The target is a DUF600 family protein from Propionibacteriales.

Target sequence: MKDEAQESLTAVAKALARAASAGWTRAELRITAAGGMTETEVDVQLADGSVDTSAGLDREGRVAAYELRERMYEVGKGSWYNARVVLVPSGEVSVEFDYERPPFDGDADAELLIADQESWPRDAELLPVWHPSRG

Starting minibinder: MTEEELERIKENIELAKKLVELLKEKGFKNIKASEDYSEIILISPKGNRLTIDAGPPIFSPFVVRKLAKILDEIDGKGEFDPFVKAVQ

In silico complex, binder last:
């Protein structure tokens, strides 16, 4: 991962830690994005086994999440549509980037997806079969 | 920006505003919506939090369809499908 993308991932992880309620044992951030639109959700697992689903990133963290996708752009490859970031209190961070599944659980309109491809182009052979720009 | 693009953005903002008000009527707590509705933080009646950064300005009607889908899911009844169809 490039240094700039690593900085953004670190900022996202720090924001996830800030969003986690007291007594947390695991925090999970899910990001889905295309074009200028980003959607985020945070689940916080607590020591009693319950999950707090009312958490969310602050604005600084949401900016970092957007920047992470932008900074991970590579000519030809594009960037990911979905990401999952998991943080534990030890500070260990795990991340998964998904280039294949549709963003927004498949509900994005074609205009948004086409705009994303114009801004962050993938080679045509790397576009998933569901993508409207895939000729 | 063309006049047609500006009008489309205004329409998307007005539809998003209406859907947020309907979500509030259904008990969906909206903690934050920016003036142009490009940044929306929603807490469902069950306490689930969703954050949408639609980007200023709202070019795409997808944010409206997403809000309508959330409303339909909360109700389980599909009562607001016309809003989703109207923006598709």
């Amino acid at each position: 991962m490039k240094d700039e993308a690593q900085e953004s991932l670190t900022a996202v992880a720090k924001a996830l830690a800030r969003a986690a309620s007291a007594g947390w044992t695991r925090a999970e951030l899910r990001i889905t994005a295309a074009g200028g639109m980003t959607e985020t959700e945070v689940d916080v697992q607590l020591a009693d086994g319950s999950v707090d689903t009312s958490a969310g990133l602050d604005r600084e963290g949401r900016v970092a999440a957007y920047e992470l996708r932008e900074r991970m752009y590579e000519v030809g490859k594009g960037s990911w549509y979905n990401a999952r970031v998991v943080l534990v209190p030890s500070g260990e961070v795990s991340v998964e980037f998904d280039y294949e599944r549709p963003p927004f659980d498949g509900d994005a309109d074609a205009e948004l997806l086409i705009a994303d491809q114009e801004s962050w182009p993938r080679d045509a052979e790397l576009l998933p079969v569901w993508h409207p720009s895939r000729g | 920006m063309t006049e047609e693009e500006l009008e489309r953005i205004k329409e998307n903002i007005e539809l998003a505003k209406k859907l947020v008000e309907l979500l509030k009527e259904k008990g969906f707590k909206n903690i934050k919506a920016s003036e142009d509705y490009s940044e929306i933080i929603l807490i469902s009646p069950k306490g689930n939090r969703l954050t949408i950064d639609a980007g200023p300005p709202i070019f795409s009607p997808f944010v409206v369809r997403k809000l309508a889908k959330i409303l339909d899911e909360i109700d389980g009844k599909g009562e607001f499908d016309p809003f989703v169809k109207a923006v598709q």

Every structure and binding effect here is computed, and none has been measured.

The first mutant is E39->D/I41->T/R49->K. Binder E39 forms salt bridges with target R59 and R62, I41 grazes R62, and R49 pairs its backbone with target T53 while lying along S54, A55 and G56. The modelled interaction gets much weaker, with no reliable placement of the binder. Both charges are conserved, so side-chain reach or shape may matter.

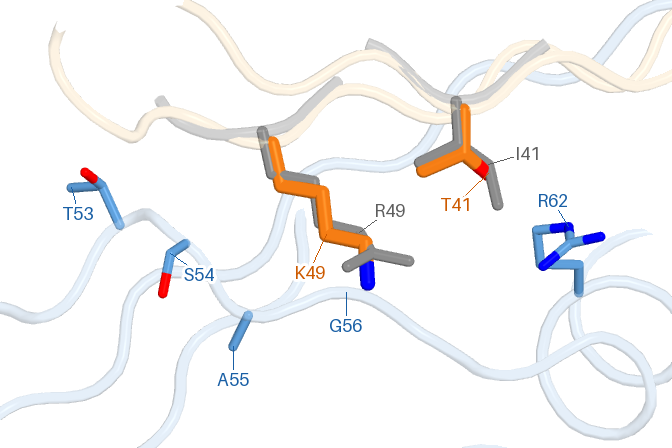
R49->K and I41->T near target T53 to G56 and R62, with old side chains gray, new ones orange and target residues blue. Each close-up shows one of several predicted models, with close polar atoms joined by dashes; the text follows the consensus of the predictions, so the two can differ.

Next comes E39->R/G47->A/T51->S. Besides the E39 salt bridges, this involves G47, which skims target T53 and S54, and T51, which pairs its backbone with target T40 and rests against R62. Predicted binding is sharply reduced, and the pose is uncertain. An arginine facing two target arginines is the likeliest problem.

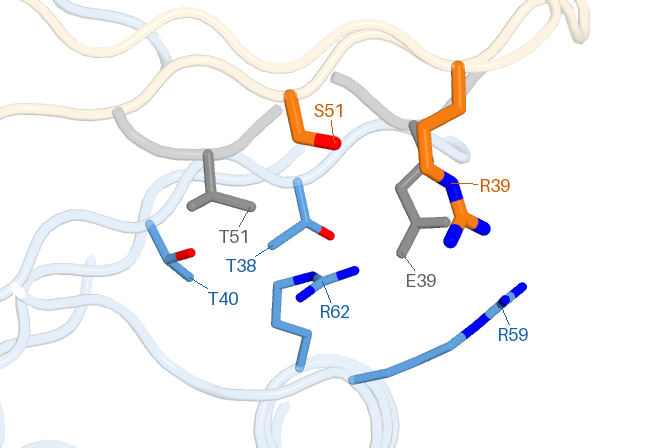
T51->S and E39->R laid onto the earlier pose, with target T38, T40, R59 and R62.

N30->E/F59->H/F80->L changes three binder residues with no consistent target contact. It comes out ahead in the prediction and becomes the current lead. H59 brushes target G35 and E111, and binder R49 adds a hydrogen bond to the target's S54 backbone, though L50 and T51 lose some packing. No substitution can be credited individually.

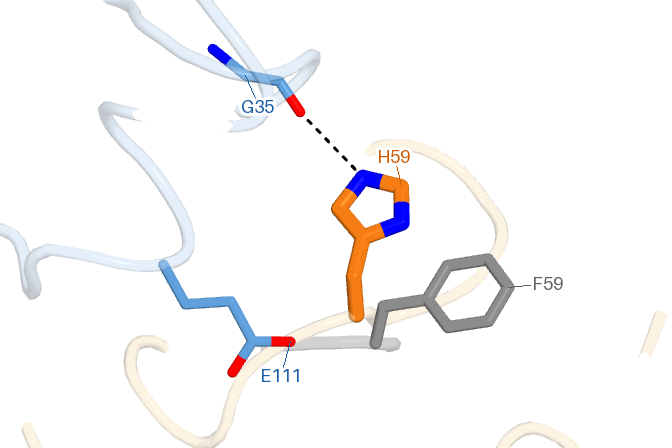
F59->H beside target G35 and E111.

R49->E/A54->V/G55->A replaces the arginine along the target's T53 to G56 loop and two small residues that lightly touch target G36. This is expected to be a much weaker binder. A55 gains a backbone hydrogen bond to G36 and packing against target Y66, but E49 holds only a hydrogen bond to the G56 backbone. Losing the arginine's broader grip probably outweighs the gains.

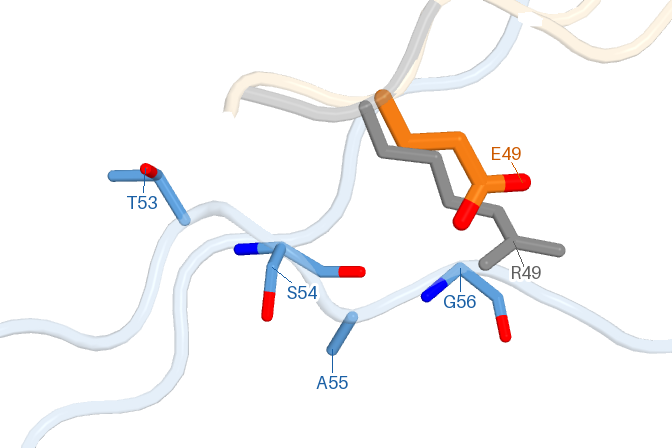
R49->E with target T53, S54, A55 and G56.

In R8->Y/F62->W/V63->L, binder R8 starts out salt-bridged to target E111, F62 sits among target M37, F104, D107, A108 and L112, and V63 leans on M37. Predicted binding is reduced. W62 keeps those neighbours, reaches D109 and hydrogen-bonds to the D107 backbone, but Y8 and L63 have no lasting contact. The larger ring seems to fit, so the lost salt bridge may be the cost.

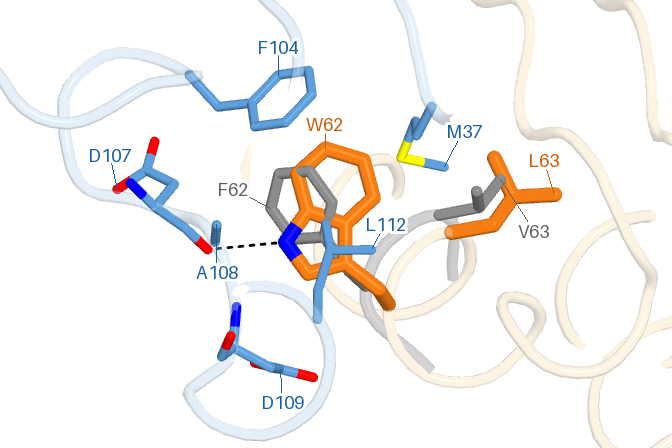
F62->W and V63->L with target M37, F104, D107, A108, D109 and L112.

L22->K/H59->M/V63->L alters a residue away from the target, the histidine near target G35 and E111, and the valine against target M37. The modelled interaction gets stronger, making this the current lead. M59 and L63 make only glancing contacts, but binder I52 now meets M37 and the F62 backbone hydrogen-bonds to target D109, suggesting slightly different seating. V63->L alone is therefore unlikely to explain the previous setback.

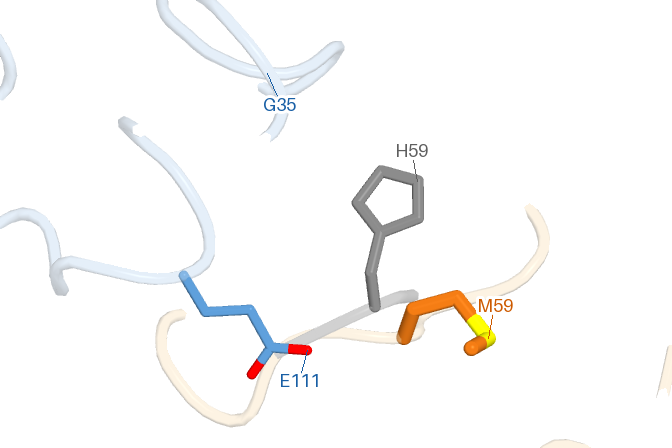
H59->M near target G35 and E111.

With L50->E/S60->K/F62->I, the residues replaced are a leucine skimming target E39, a serine hydrogen-bonded to target D109, and the phenylalanine in the M37/F104/L112 patch. The mutant falls far behind in the prediction. E50 lies near the like-charged target E41, K60 loses the hydrogen bond, and I62 reaches only M37 and L112. Repulsion and an underfilled patch could both contribute.

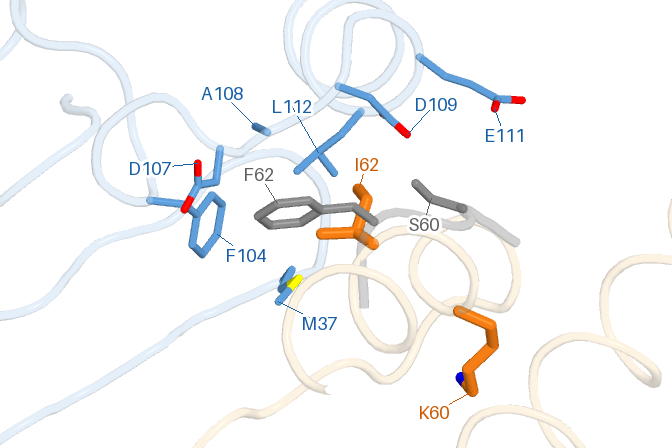
F62->I and S60->K with target M37, F104, D107 to D109, E111 and L112.

A33->V changes a single residue in the binder's first strand, which makes no regular target contact. It is predicted to be helpful and joins the current lead. V33 also stays clear of the target, but binder I43 now rests on target S54, and R65 hydrogen-bonds to the target's D107 backbone. Valine suits β-strands, so it may act indirectly by firming up the binder's sheet.

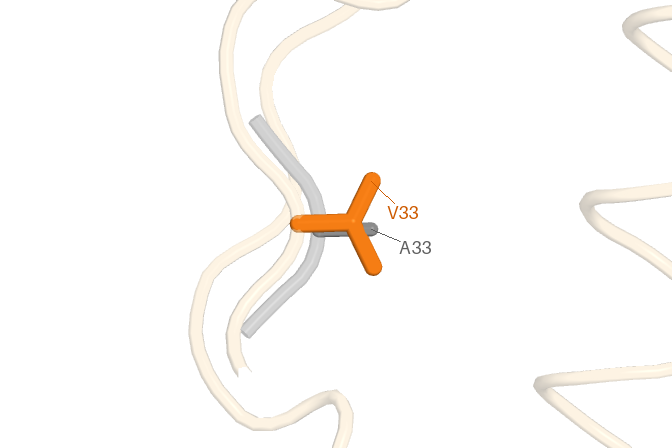
A33->V, with no target residue close enough to draw.

E39->R/F62->Y/R65->K involves the acid facing target R59 and R62, the aromatic anchor, and an arginine that holds the target's D107 backbone and D109 side chain. Predicted binding drops steeply, with no dependable pose. The charge reversal at binder position 39 is again suspect, and it prevents a separate verdict on Y62 or K65.

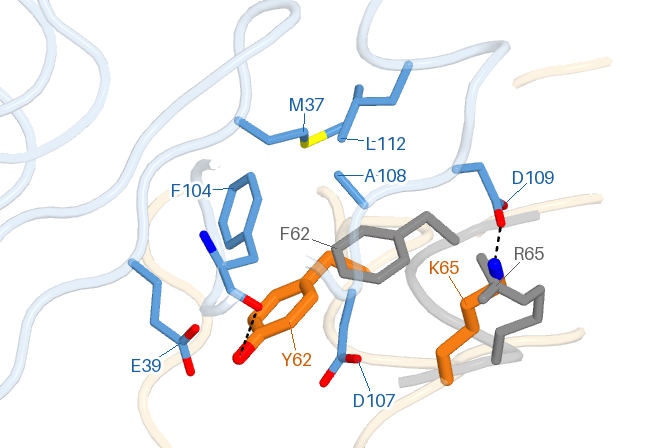
F62->Y and R65->K with target M37, E39, F104, D107 to D109 and L112.

R8->K/E39->P/R49->Y swaps the binder's partners for target E111, for R59 and R62, and for the T53 loop. The combination is predicted to be very harmful, and the model cannot settle on a complex. Proline removes a charge and may also distort the binder's second strand.

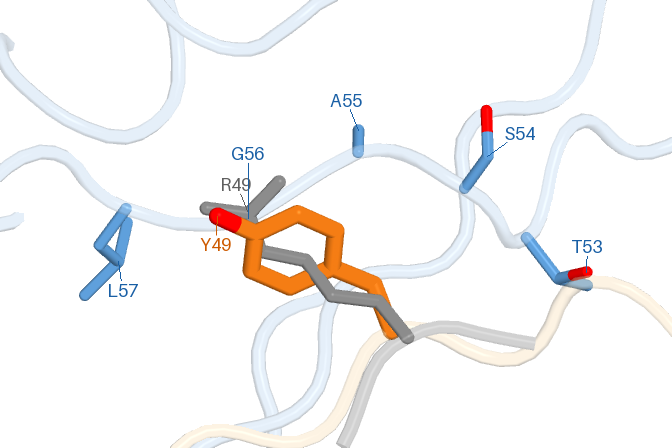
R49->Y with target T53 to L57.

In R8->I/A54->L/K66->R, R8 is paired with target E111, A54 grazes target G36 and M37, and K66 forms a salt bridge with target E39. The modelled interaction gets weaker. L54 and R66 both settle against M37, and R66 bridges target E39 and D107. However, the E111 salt bridge and R65's hydrogen bond disappear, and binder E73 approaches the like-charged D107, which may cancel the gains.

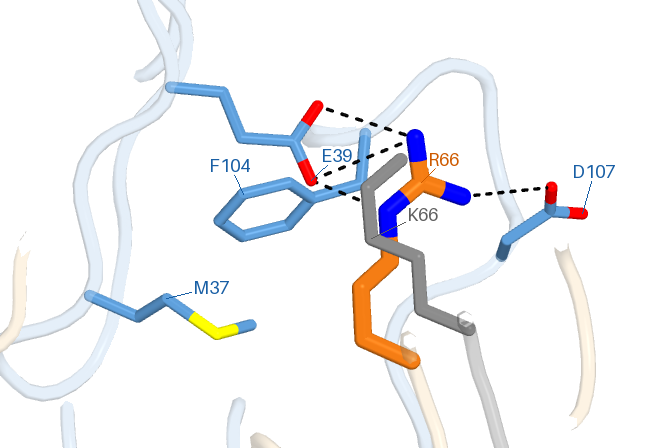
K66->R with target M37, E39, F104 and D107.

T51->L/P61->G/K66->H replaces the threonine paired with target T40, a proline just touching target D109 and E111, and the lysine on target E39. A far weaker binder is expected, and no trustworthy pose emerges. Mostly neutral histidine is a poor stand-in for lysine, while leucine is less suited to a strand than threonine and glycine may loosen the helix.

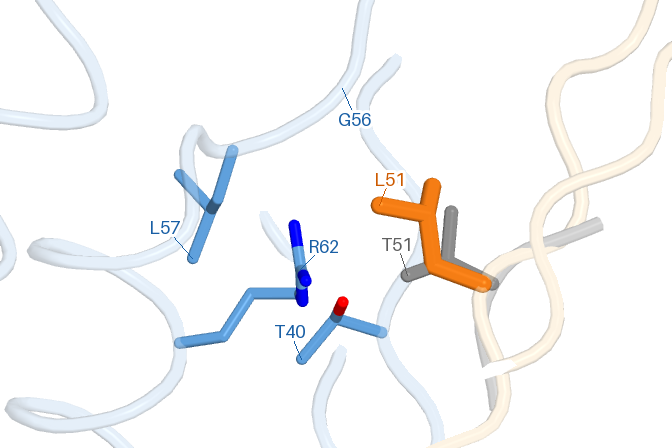
T51->L with target T40, G56, L57 and R62.

For L50->A/D53->E/S60->V, the main existing contacts belong to D53, which pairs its backbone with target T38 and forms a salt bridge with R62. L50 is marginally in touch with target E39, and S60 with D109 and L112. This mutant lands well behind in the prediction, without a clear binding mode. The longer acid may fit poorly, though the other substitutions could be responsible.

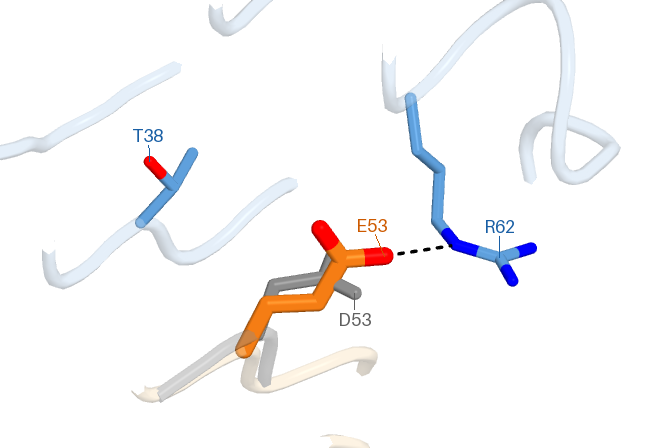
D53->E with target T38 and R62.

I43->F/N48->T/R49->V concentrates on one target loop, where binder I43 contacts S54, N48 hydrogen-bonds to T53, and R49 runs alongside. Predicted binding is greatly reduced, and the binder's position becomes unreliable. Threonine and valine may be too short to maintain the side-chain contacts.

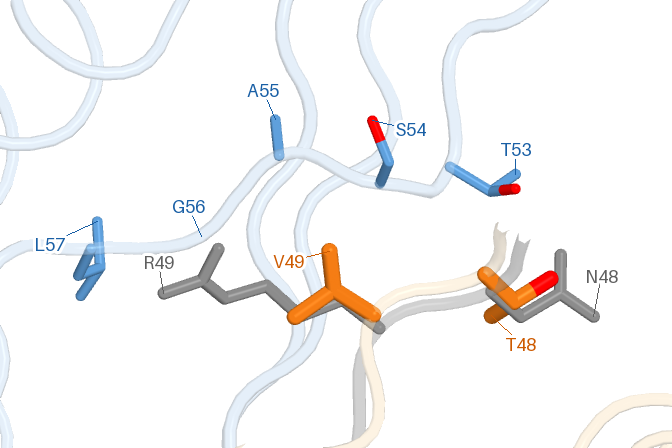
R49->V and N48->T laid onto the earlier pose, with target T53 to L57.

A54->G/L63->K/R65->P changes two residues at the fringe of target M37 and the arginine holding target D107 and D109. The modelled interaction weakens greatly. K63 takes over the D109 salt bridge, and P65 sits against target M37, F104, D107 and A108. That is the patch used by binder F62, so the helix has probably shifted or been distorted by proline.

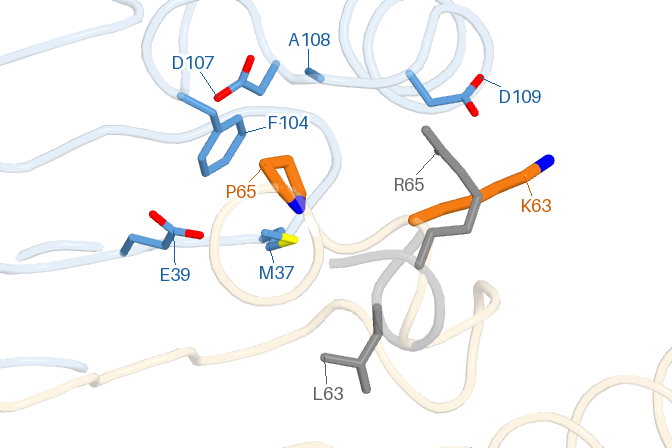
R65->P and L63->K, with the old binder laid onto the new pose, near target M37, E39, F104 and D107 to D109.

R8->K/I41->W/A54->N replaces the partner of target E111 and two residues with only faint contacts, I41 to target R62 and A54 to G36 and M37. It is predicted to be strongly harmful. W41 presses against R62 and N54 against M37, but K8 fails to keep the salt bridge and binder I43 leaves target S54. Lysine's charge is apparently not enough to hold E111.

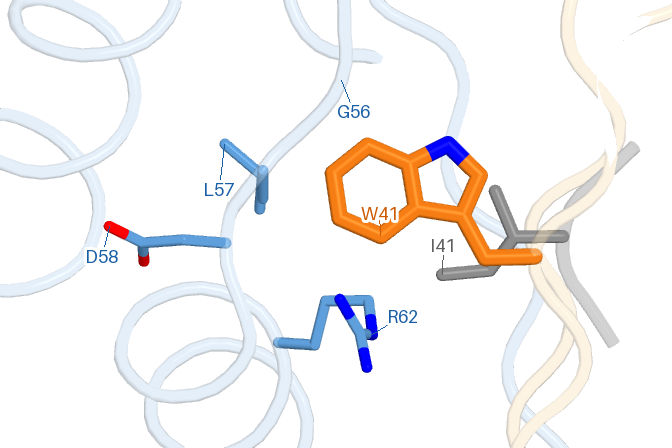
I41->W with target G56, L57, D58 and R62.

K22->L/E30->N/L80->F restores three starting residues at positions without persistent target contacts. It comes out behind in the prediction. The restored residues also stay off the target, and binder I43 loses its contact with target S54. The contacts explain little here, but at least one of K22, E30 and L80 seems to help, perhaps through the binder's own fold.

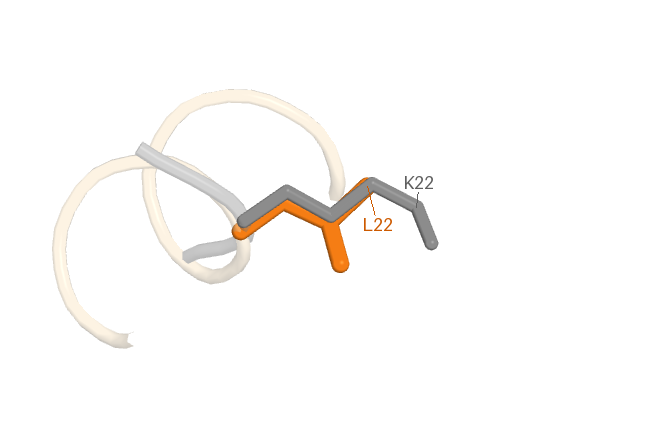
K22->L, with no target residue near enough to draw.

P61->D replaces the proline at the edge of target D109 and E111. Predicted binding is essentially unchanged, and the current lead stays. D61 touches the same residues just as lightly, while R65 loses its hydrogen bond to the target's D107 backbone. The position is probably too peripheral for the added charge to matter much.

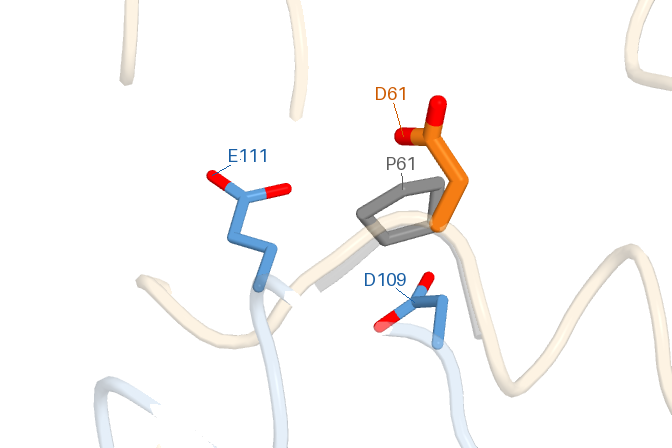
P61->D beside target D109 and E111.

The best design overall carries L22->K/N30->E/A33->V/F59->M/V63->L/F80->L. It has a confident modelled interface and is expected to be a much stronger binder than the starting design.

Final sequence: MTEEELERIKENIELAKKLVEKLKEKGFKEIKVSEDYSEIILISPKGNRLTIDAGPPIMSPFLVRKLAKILDEIDGKGELDPFVKAVQ

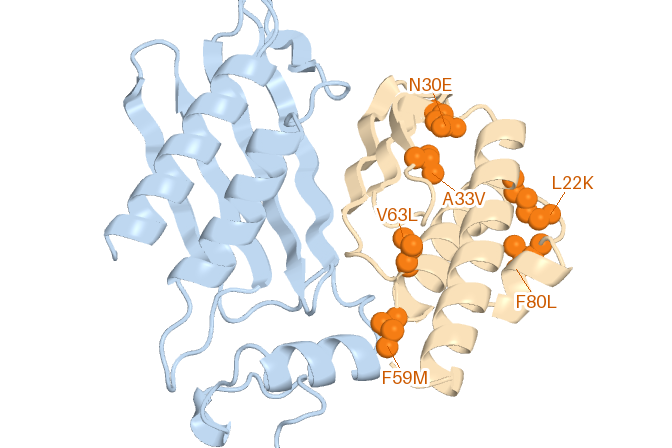
The final complex, with the target pale blue, the binder pale orange and side chains that differ from the start as orange spheres.

The predictions favor a binder strand that pairs through R49, T51 and D53 with target T53, T40 and T38, supported by N48 and the long R49 side chain along the T53 loop. They favor acids at binder positions 39 and 53 facing target R59 and R62, and a large aromatic at 62 in the M37/F104/L112 patch. Binder R8, R65, K66 and K69 supply positive charge for target E111, D109, E39 and D107, respectively.

Avoid reversing those charges, shrinking the aromatic, placing an acid near target E41, or putting proline inside the contacting helix or strands. Every mutant that replaced binder R8, E39, R49 or A54 falls behind in the prediction, even with conservative choices, although each carried other substitutions too. The predicted gains come from keeping the main contacts and adjusting peripheral or noncontacting residues, with valine at 33 the only one shown to help by itself.